Q: The target is a host attachment protein from Bacteroidota: MRKRVGIWLDFNEANIIELGAGGKKDVKITTVPSGIEHYHPKGGARSKTPYGPMDQMSEKTYLERRKAQEKAYFKKLMEAVKDADDLFIFGPAEAREGLEKAIRANNNFRPRLWGSERVDYITQNQKVAKVRDFFSERNIF

The starting antibody Fv, with heavy (H:) and light (L:) chains each numbered sequentially, is: VH: QVQLVQSGAEVKKPGASVKVSCKASGYTDDIENINWVRQAPGQGLEWIGWINTDSGKTKYNEKFKGRVTMTRDTSISTAYMELSRLRSDDTAVYYCATRAFAEDDNGAYWGQGTLVTVSS VL: DIQMTQSPSSLSASVGDRVTITCKASQNIEYLHAWFQQKPGKAPKALIYSTDYLSSGVPSRFSGSGSGTDFTLTISSLQPEDFATYYCQQGEHPPRTFGQGTKLEIK

The predicted pose of the binder on its target:
């Protein structure tokens, strides 16, 4: 049995869509949060008083921390789908490209990446349909 | 398991149309796209297109653009391929083929073929 | 269109021989490569899909390998029933295309 998985992802979360053994309609969806913190610089030009003692981290420190969080996110996703046979990834360009790069750099990653496609924000039902259509159109007969 | 049974051989004149049927039986709820492939006598295999039996969506090889139409009738588990404006070089055996969606089925299912002969 | 070029076009071999047929794609097709066997008067039969996965019911003497653009079908110990024409196929990009075929004759 070939385990076919699609991952829709952005930098907030990923939806892991596994096509099931119980027929065309059997789908398992798992949501994986990215764990990535949003950089929020101090208030705009009109903010004169901070609401608390909180210091904003520097942009440089944030960017270094962001890179580490992205790497951890991609590693978590690759671990979550390590037993898949065939993999399709899709979503907004930056997150998807980052995961694609991580996959292609890892010679020990078992799943075969069939494709990577830029797709903006779509509904959960549209994500499932996209995964089904992708694999059905590329199946060898 | 799935079986694909095609309609019988046909003889057509140039300019005519032919409609080949492909009836699926067995575990048909789980079949994927029905593909159509042809093979001229003594020649290799040529992909014509596919139809998704659930949605009716199609994809055609550009070589056949404007001459091929694929349809299906879900109530009788049958797909059709119609080729119009036939030419003598359309003489071939036409096959339908599919895969089962179920993960344990690694094989393709092919129909027996339908010989279409185009001659004056 | 992606061109699939098989080598050799024909081959004669004896029972028990190891036979290798190659297929070259004109551009990267990832893993979406398959091998088919066709005997005279019959529909093609899938042997190998996704480059190296054996189709159900296919003898273990058949194997596939390769990636990207270069793909190989190997028969480790040729049997009399392996007399046939062999085709490779790509499914990465429409139109799906087949190699020109390799006719295998048993001495």
């Amino acid at each position: 049995m070939r385990k076919r998985v699609g991952i829709w992802l952005d930098f907030n979360e990923a939806n892991i869509i596994e096509l099931g053994a119980g027929g065309k309609k059997d789908v398992k969806i798992t949501t994986v949060p990215s764990g990535i913190e949003h950089y929020h610089p101090k208030g705009g030009a009109r903010s004169k008083t901070p609401y608390g003692p909180m210091d904003q981290m520097s942009e440089k420190t944030y960017l270094e921390r962001r890179k580490a969080q992205e790497k951890a996110y991609f590693k978590k996703l690759m671990e979550a789908v390590k037993d898949a046979d065939d993999l399709f990834i899709f979503g907004p360009a930056e997150a998807r490209e980052g995961l694609e790069k991580a996959i292609r750099a890892n010679n020990n990653f078992r799943p075969r990446l069939w494709g990577s496609e830029r797709v903006d924000y779509i509904t959960q039902n549209q994500k499932v349909a996209k995964v089904r259509d992708f694999f059905s159109e590329r199946n060898i007969f | 398991q799935v079986q694909l049974v095609q309609s019988g051989a046909e003889v057509k004149k140039p300019g005519a149309s032919v409609k080949v049927s492909c009836k699926a039986s067995g575990y048909t709820d789980d079949i994927e796209n029905i593909n159509w492939v042809r093979q001229a006598p003594g020649q290799g295999l040529e992909w014509i297109g596919w139809i998704n039996t659930d949605s009716g969506k199609t994809k055609y090889n550009e070589k056949f653009k404007g001459r091929v139409t694929m349809t299906r009738d879900t109530s009788i588990s049958t797909a059709y391929m119609e080729l119009s404006r036939l030419r003598s070089d359309d003489t071939a055996v036409y096959y339908c083929a599919t895969r089962a969606f179920a993960e344990d089925d690694n094989g393709a299912y092919w129909g027996q073929g339908t010989l279409v002969t185009v001659s004056s | 269109d992606i061109q699939m070029t098989q080598s050799p076009s024909s081959l004669s071999a004896s029972v028990g021989d190891r036979v290798t047929i190659t297929c070259k794609a004109s551009q990267n097709i990832e893993y979406l490569h398959a091998w088919f066997q066709q005997k005279p008067g019959k529909a093609p039969k899938a042997l190998i899909y996704s480059t190296d996965y054996l189709s159900s019911g296919v003898p273990s003497r058949f194997s596939g390998s390769g990636s990207g653009t270069d793909f190989t079908l190997t028969i480790s110990s040729l049997q009399p029933e392996d007399f046939a024409t062999y085709y490779c196929q790509q499914g990465e990009h429409p139109p799906r295309t087949f190699g020109q075929g390799t006719k295998l004759e048993i001495k």

A: All structures and outcomes here come from computational prediction, not from measurement.

Q: What happens with valine in place of L:Tyr31, aspartate in place of L:Leu32, valine in place of L:Ala34 and tryptophan in place of L:Tyr53?

A: The mutant ranks far worse than its parent, the best design so far. The original residues contact the target's Arg112, Trp114, Arg138, Ile140 and Arg2. The mutant has no reliable pose, so its contacts are unknown.

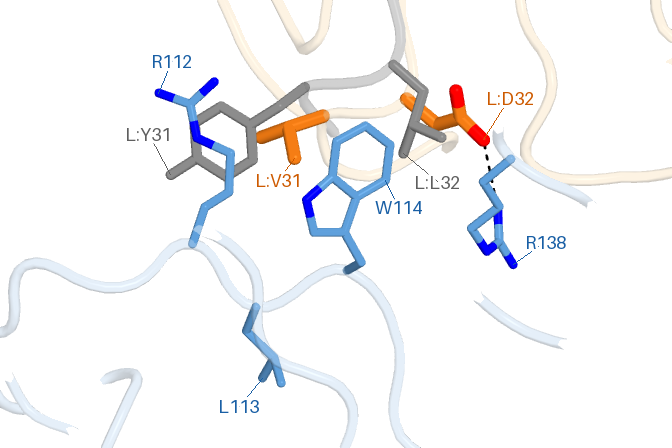
Mutations at L:31 and L:32 near Arg112, Trp114 and Arg138, with old side chains gray, new ones orange and target residues blue. The close-ups each come from a single predicted structure, whose polar contacts are dashed; the discussion ignores those that don't recur across predictions.

Q: And glutamine in place of H:Glu103, histidine in place of L:Tyr31 and lysine in place of L:Gly91?

A: Predicted affinity is much lower, and the binding mode is uncertain. L:Gly91 lies near target Arg138 and Ile140, where lysine may bring unwelcome bulk and charge.

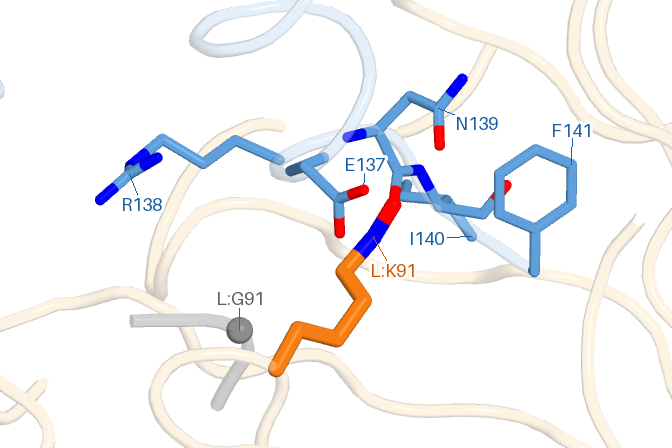
Lysine in place of L:Gly91, with target Arg138 and Ile140.

Q: What about alanine in place of H:Asp30, serine in place of H:Asn33 and lysine in place of L:Arg96?

A: The predicted effect is positive, and this becomes the parent. L:Lys96 keeps arginine's hydrogen bonds to the target backbone at Glu137 and Asn139. In CDR-H1, H:Ala30 gives up a bond to Lys24, but H:Ser33 gains one to Ser136 and H:Glu32 forms a salt bridge with Arg4. No single mutation can be credited.

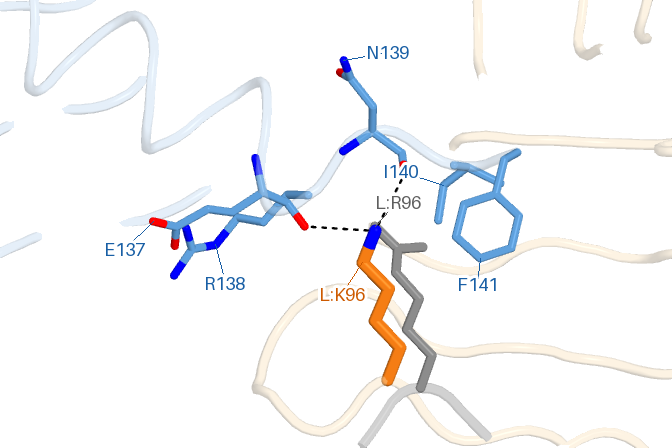
Lysine in place of L:Arg96, with target Glu137, Asn139 and Phe141.

Q: How about tyrosine in place of H:Asp29, serine in place of H:Asp54, arginine in place of L:Tyr49 and asparagine in place of L:Glu92?

A: It ranks much worse, without a dependable pose. Losing L:Glu92's salt bridge to target Arg138 may matter, as may putting a charge where framework L:Tyr49 rests against Ile140.

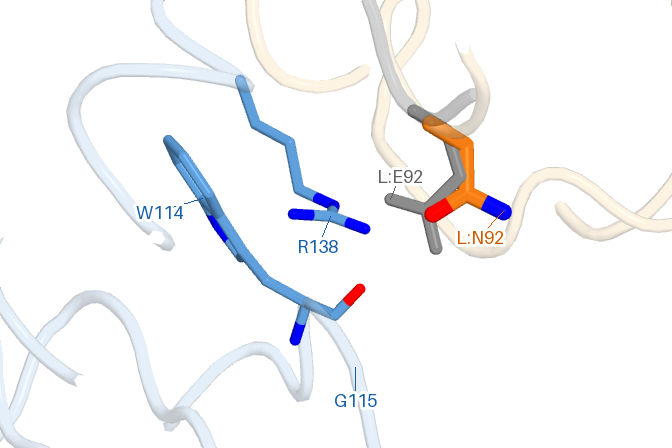
Asparagine in place of L:Glu92, with target Trp114 and Arg138.

Q: And methionine in place of L:Leu32, aspartate in place of L:Tyr53 and isoleucine in place of L:Gly91?

A: Predicted affinity is lower. Methionine keeps leucine's contacts, aspartate pairs with target Arg2, and isoleucine reaches Trp114 and Arg138 through Ile140. However, H:Arg99 and H:Trp110 lose hydrogen bonds to the target's tail, suggesting that the added bulk displaces it.

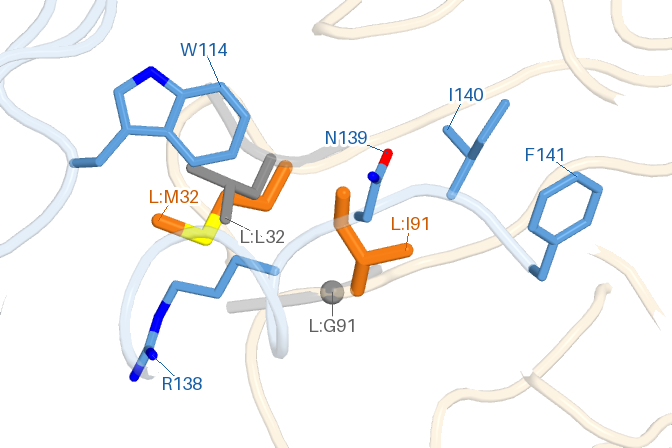
Isoleucine at L:91 and methionine at L:32, with target Trp114, Arg138 and Ile140.

Q: What does isoleucine in place of L:Tyr31 do, with proline in place of L:Gly91?

A: The predicted effect is strongly negative. Isoleucine still meets target Arg112 and proline packs against Ile140, but neighboring contacts with Arg138, Arg2 and Phe141 disappear. Proline may distort CDR-L3, and isoleucine offers arginine no aromatic face.

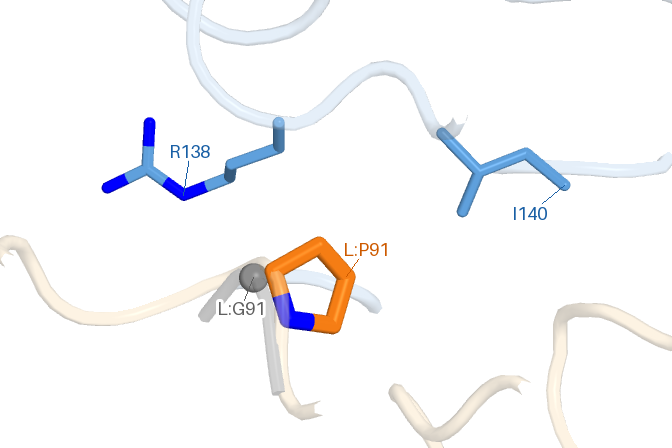
Proline in place of L:Gly91, with target Arg138 and Ile140.

Q: What about aspartate in place of L:Tyr31, glutamine in place of L:Leu32, alanine in place of L:Ser50 and arginine in place of L:Tyr53?

A: This ranks far worse and cannot be placed with confidence. Plausibly, polar replacements spoil the packing against target Arg112 and Trp114, while the new arginine repels Arg2.

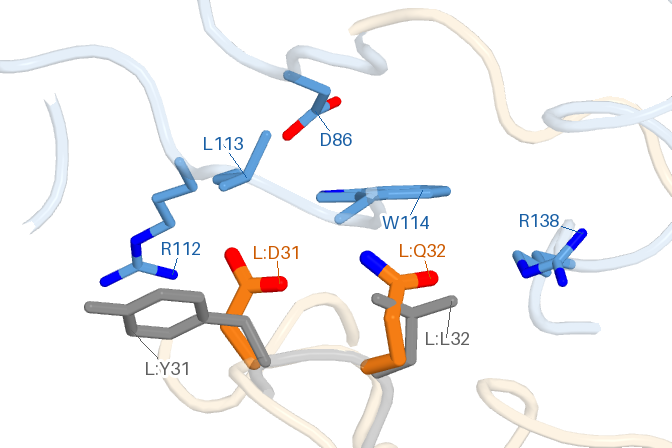
Glutamine at L:32 and aspartate at L:31, overlaid on the parent's pose beside target Arg112, Trp114 and Arg138.

Q: And histidine in place of H:Phe101, with alanine in place of L:Gly91?

A: Predicted affinity is higher, and both carry forward. In CDR-H3, histidine preserves phenylalanine's contacts with target Arg4 and Gly22, while its polar ring turns packing against Asn139 into a hydrogen bond. Alanine, like glycine, only grazes Arg138 and Ile140. The new bond may help, though neither mutation appears alone.

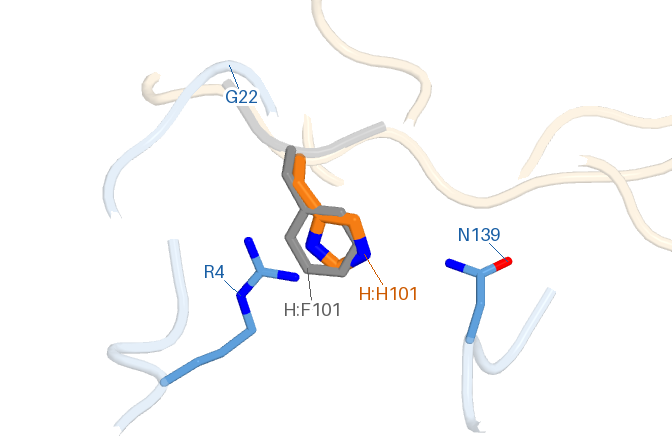
Histidine in place of H:Phe101, with target Arg4, Gly22 and Asn139.

Q: How about threonine in place of H:Ser55, asparagine in place of L:Glu30, isoleucine in place of L:Leu32 and phenylalanine in place of L:Pro94?

A: The mutant ranks better and becomes the parent. L:Asn30 trades a salt bridge with target Arg104 for a hydrogen bond to Trp114's backbone. L:Ile32 keeps the packing on Trp114, Arg138 and Ile140, and L:Phe94 reaches Glu137, where proline had no lasting contact. H:55 has none before or after. The gains apparently outweigh the lost polar contacts.

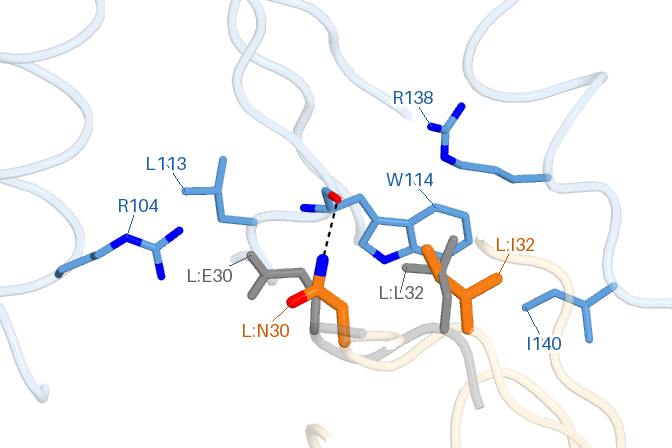
Isoleucine at L:32 and asparagine at L:30, with target Arg104, Trp114, Arg138 and Ile140.

Q: What about proline in place of H:Ala100 and alanine in place of L:Ser55?

A: The predicted effect is negative. Neither position steadily touches the target, before or after, so contacts do not explain it.

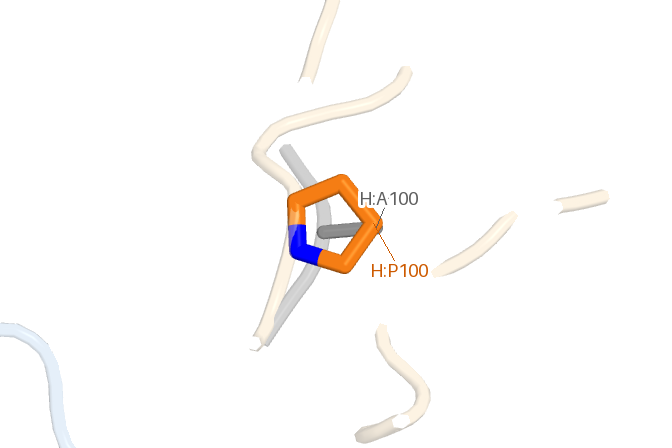
Proline in place of H:Ala100, with no target residue near enough to draw.

Q: And tyrosine in place of L:Asp52, with leucine in place of L:Phe94?

A: Predicted affinity is lower. In CDR-L2, a salt bridge to target Arg112 becomes mere packing, and L:Ser50 loses its bond to that arginine. Leucine scarcely reaches Glu137, which also loses its pairing with H:Lys57. Either site could account for the drop.

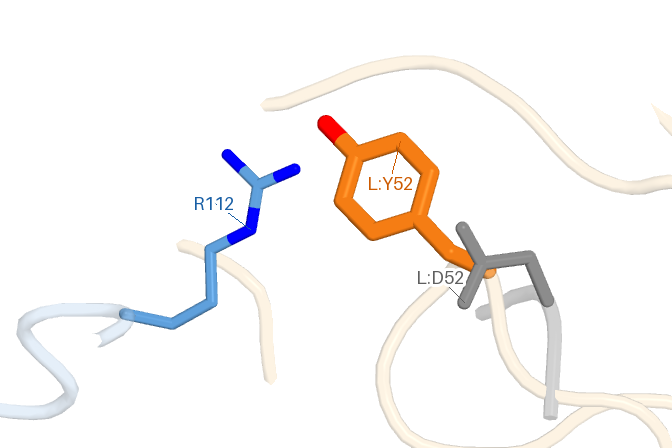
Tyrosine in place of L:Asp52, with target Arg112.

Q: What happens with isoleucine in place of both H:Arg99 and L:Tyr49?

A: It ranks worse. Both isoleucines pack against target Ile140, but H:99's hydrogen bonds to Asn139 and Ile140 vanish, and L:49 leaves Arg2. Phe141 also loses contact with framework H:Val37 and H:Trp47. Hydrophobic packing seems a poor substitute for bonds that position the tail.

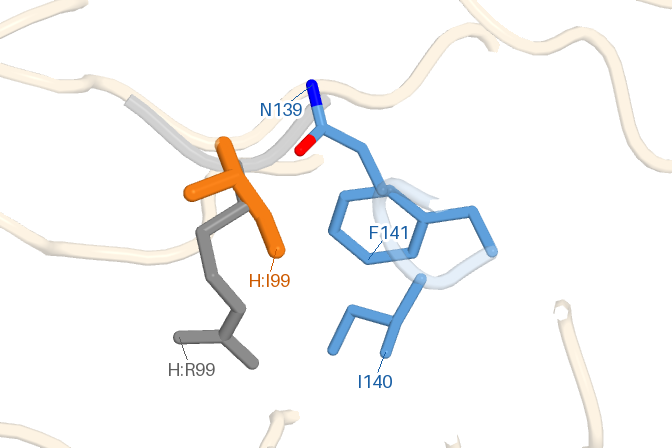
Isoleucine in place of H:Arg99, with target Asn139, Ile140 and Phe141.

Q: And threonine in place of H:Ala102, alanine in place of L:Ser55 and glutamine in place of L:Glu92?

A: The predicted effect is negative. Glutamine hydrogen-bonds to target Trp114 and Arg138 but forfeits glutamate's salt bridge, suggesting that the charge matters. H:Arg99 also loses its bond to Ile140. The other two positions make little or no contact.

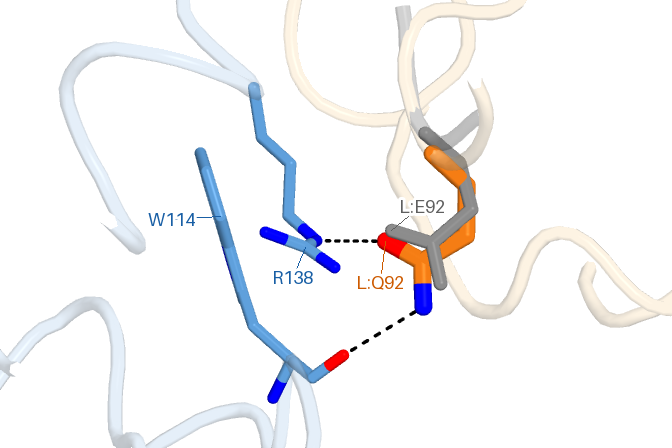
Glutamine in place of L:Glu92, with target Trp114 and Arg138.

Q: How about glycine in place of H:Asp29, lysine in place of H:Arg99, and phenylalanine in place of both L:Tyr49 and L:Tyr53?

A: Predicted affinity is far lower. Lysine keeps the charge but loses arginine's hydrogen bonds and only brushes target Ile140. Backbone bonds from H:29 to Gly23 and H:His101 to Gly22 also go. L:49 shifts from Arg2 to Ile140, while L:53 stays on Arg2.

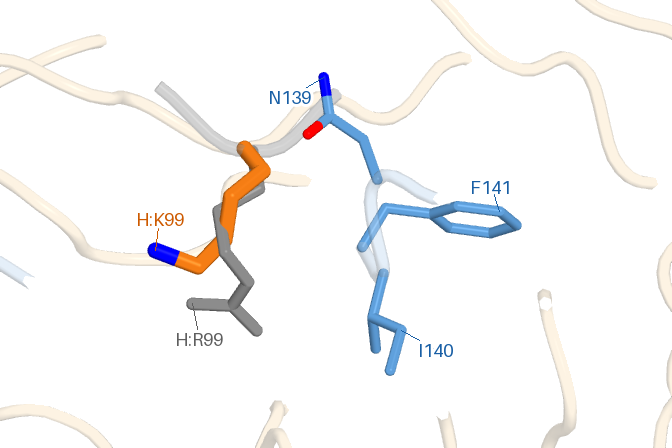
Lysine in place of H:Arg99, with target Asn139, Ile140 and Phe141.

Q: What about proline in place of H:Ala102, arginine in place of L:Tyr31, leucine in place of L:Tyr53 and histidine in place of L:Phe94?

A: This mutant ranks worse. L:Arg31 puts a positive charge beside target Arg112, a likely penalty, and leucine moves from Arg2 to Arg112. Histidine gains a bond to Glu137's backbone, but L:Asn30 loses its bond to Trp114. Proline remains peripheral.

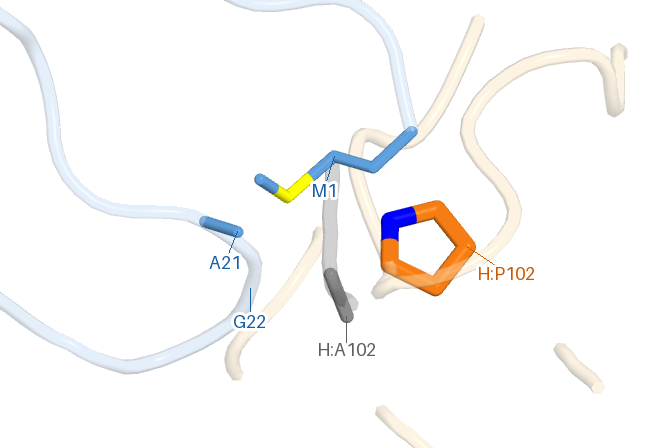
Proline in place of H:Ala102, with target Met1, Ala21 and Gly22.

Q: And isoleucine in place of H:Asn35, phenylalanine in place of L:Asn30, arginine in place of L:Ile32 and histidine in place of L:Phe94?

A: The predicted effect is strongly negative. L:Arg32 pairs with target Asp86 but sits near Arg2, probably repelling it, and leaves Ile140. L:Phe30 swaps the Trp114 hydrogen bond for packing, L:94 loses Glu137, and H:Glu32 parts from Arg4. H:35 still contacts Phe141.

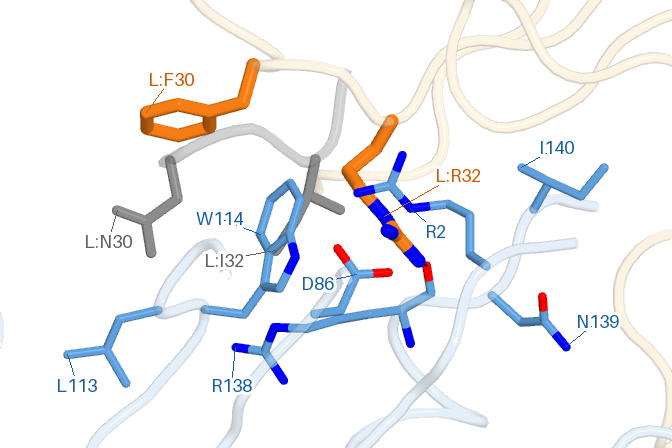
Arginine at L:32 and phenylalanine at L:30, with target Arg2, Asp86, Trp114 and Arg138.

Q: What about glycine in place of H:Thr98, glutamine in place of H:Arg99 and tryptophan in place of L:Ala34?

A: Predicted affinity is much lower. Glycine drops threonine's faint contacts, and glutamine bonds to target Phe141 instead of Asn139 and Ile140. Tryptophan presses against Ile140 and Phe141, and the latter loses H:Val37 and H:Trp47, suggesting a crowded pocket.

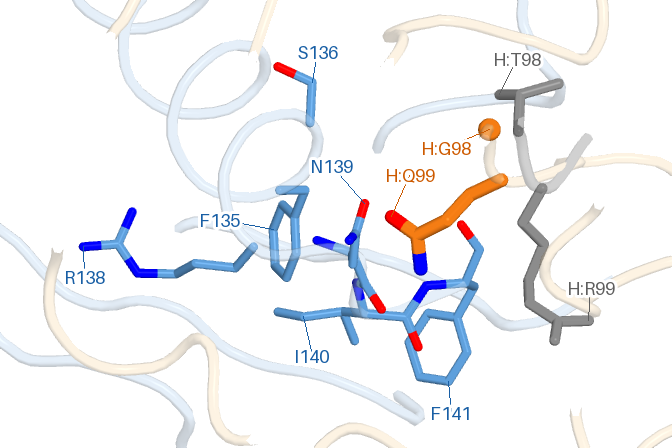
Glutamine at H:99 and glycine at H:98, with target Asn139, Ile140 and Phe141.

Q: Which design is best overall?

A: The one combining the third, eighth and ninth mutants, which ranks far better than the start and has a confidently predicted interface: VH: QVQLVQSGAEVKKPGASVKVSCKASGYTDAIESINWVRQAPGQGLEWIGWINTDTGKTKYNEKFKGRVTMTRDTSISTAYMELSRLRSDDTAVYYCATRAHAEDDNGAYWGQGTLVTVSS VL: DIQMTQSPSSLSASVGDRVTITCKASQNINYIHAWFQQKPGKAPKALIYSTDYLSSGVPSRFSGSGSGTDFTLTISSLQPEDFATYYCQQAEHFPKTFGQGTKLEIK

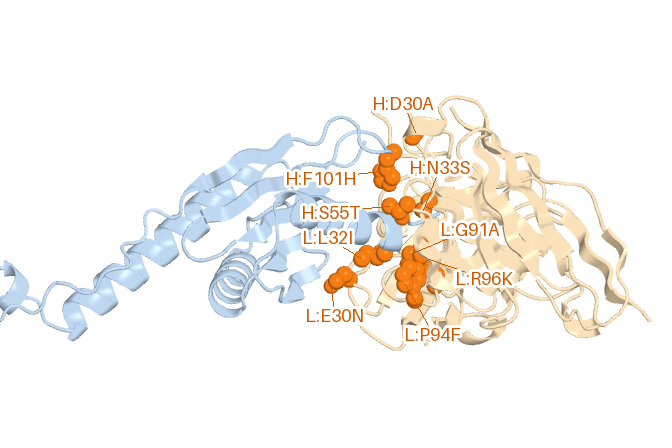
The final complex, with target pale blue, binder pale orange and changed side chains as orange spheres.

Q: What does this target want from a binder?

A: The predictions favor enclosing its terminal Phe141 between the two chains, in a largely hydrophobic pocket including H:Val37, H:Trp47, H:Trp110, L:Phe36 and L:Phe98. Just before it, Glu137 through Ile140 take hydrogen bonds from H:Arg99 and L:Lys96, with hydrophobic L:Ile32 and small L:Ala91 alongside.

Around that core, they favor acidic H:Glu32, L:Asp52 and L:Glu92 opposite target Arg4, Arg112 and Arg138, and basic H:Lys57 opposite Asp133 and Glu137. Aromatic L:Tyr31, L:Tyr53 and L:Phe94 cover Arg112, Arg2 and Glu137, while L:Asn30 and H:His101 bond to the target backbone.

They disfavor replacing H:Arg99 or L:Tyr31, adding bulk at L:34 or going beyond alanine at L:91, and placing positive charges beside target arginines. Because every mutant combines mutations, these preferences remain inferences.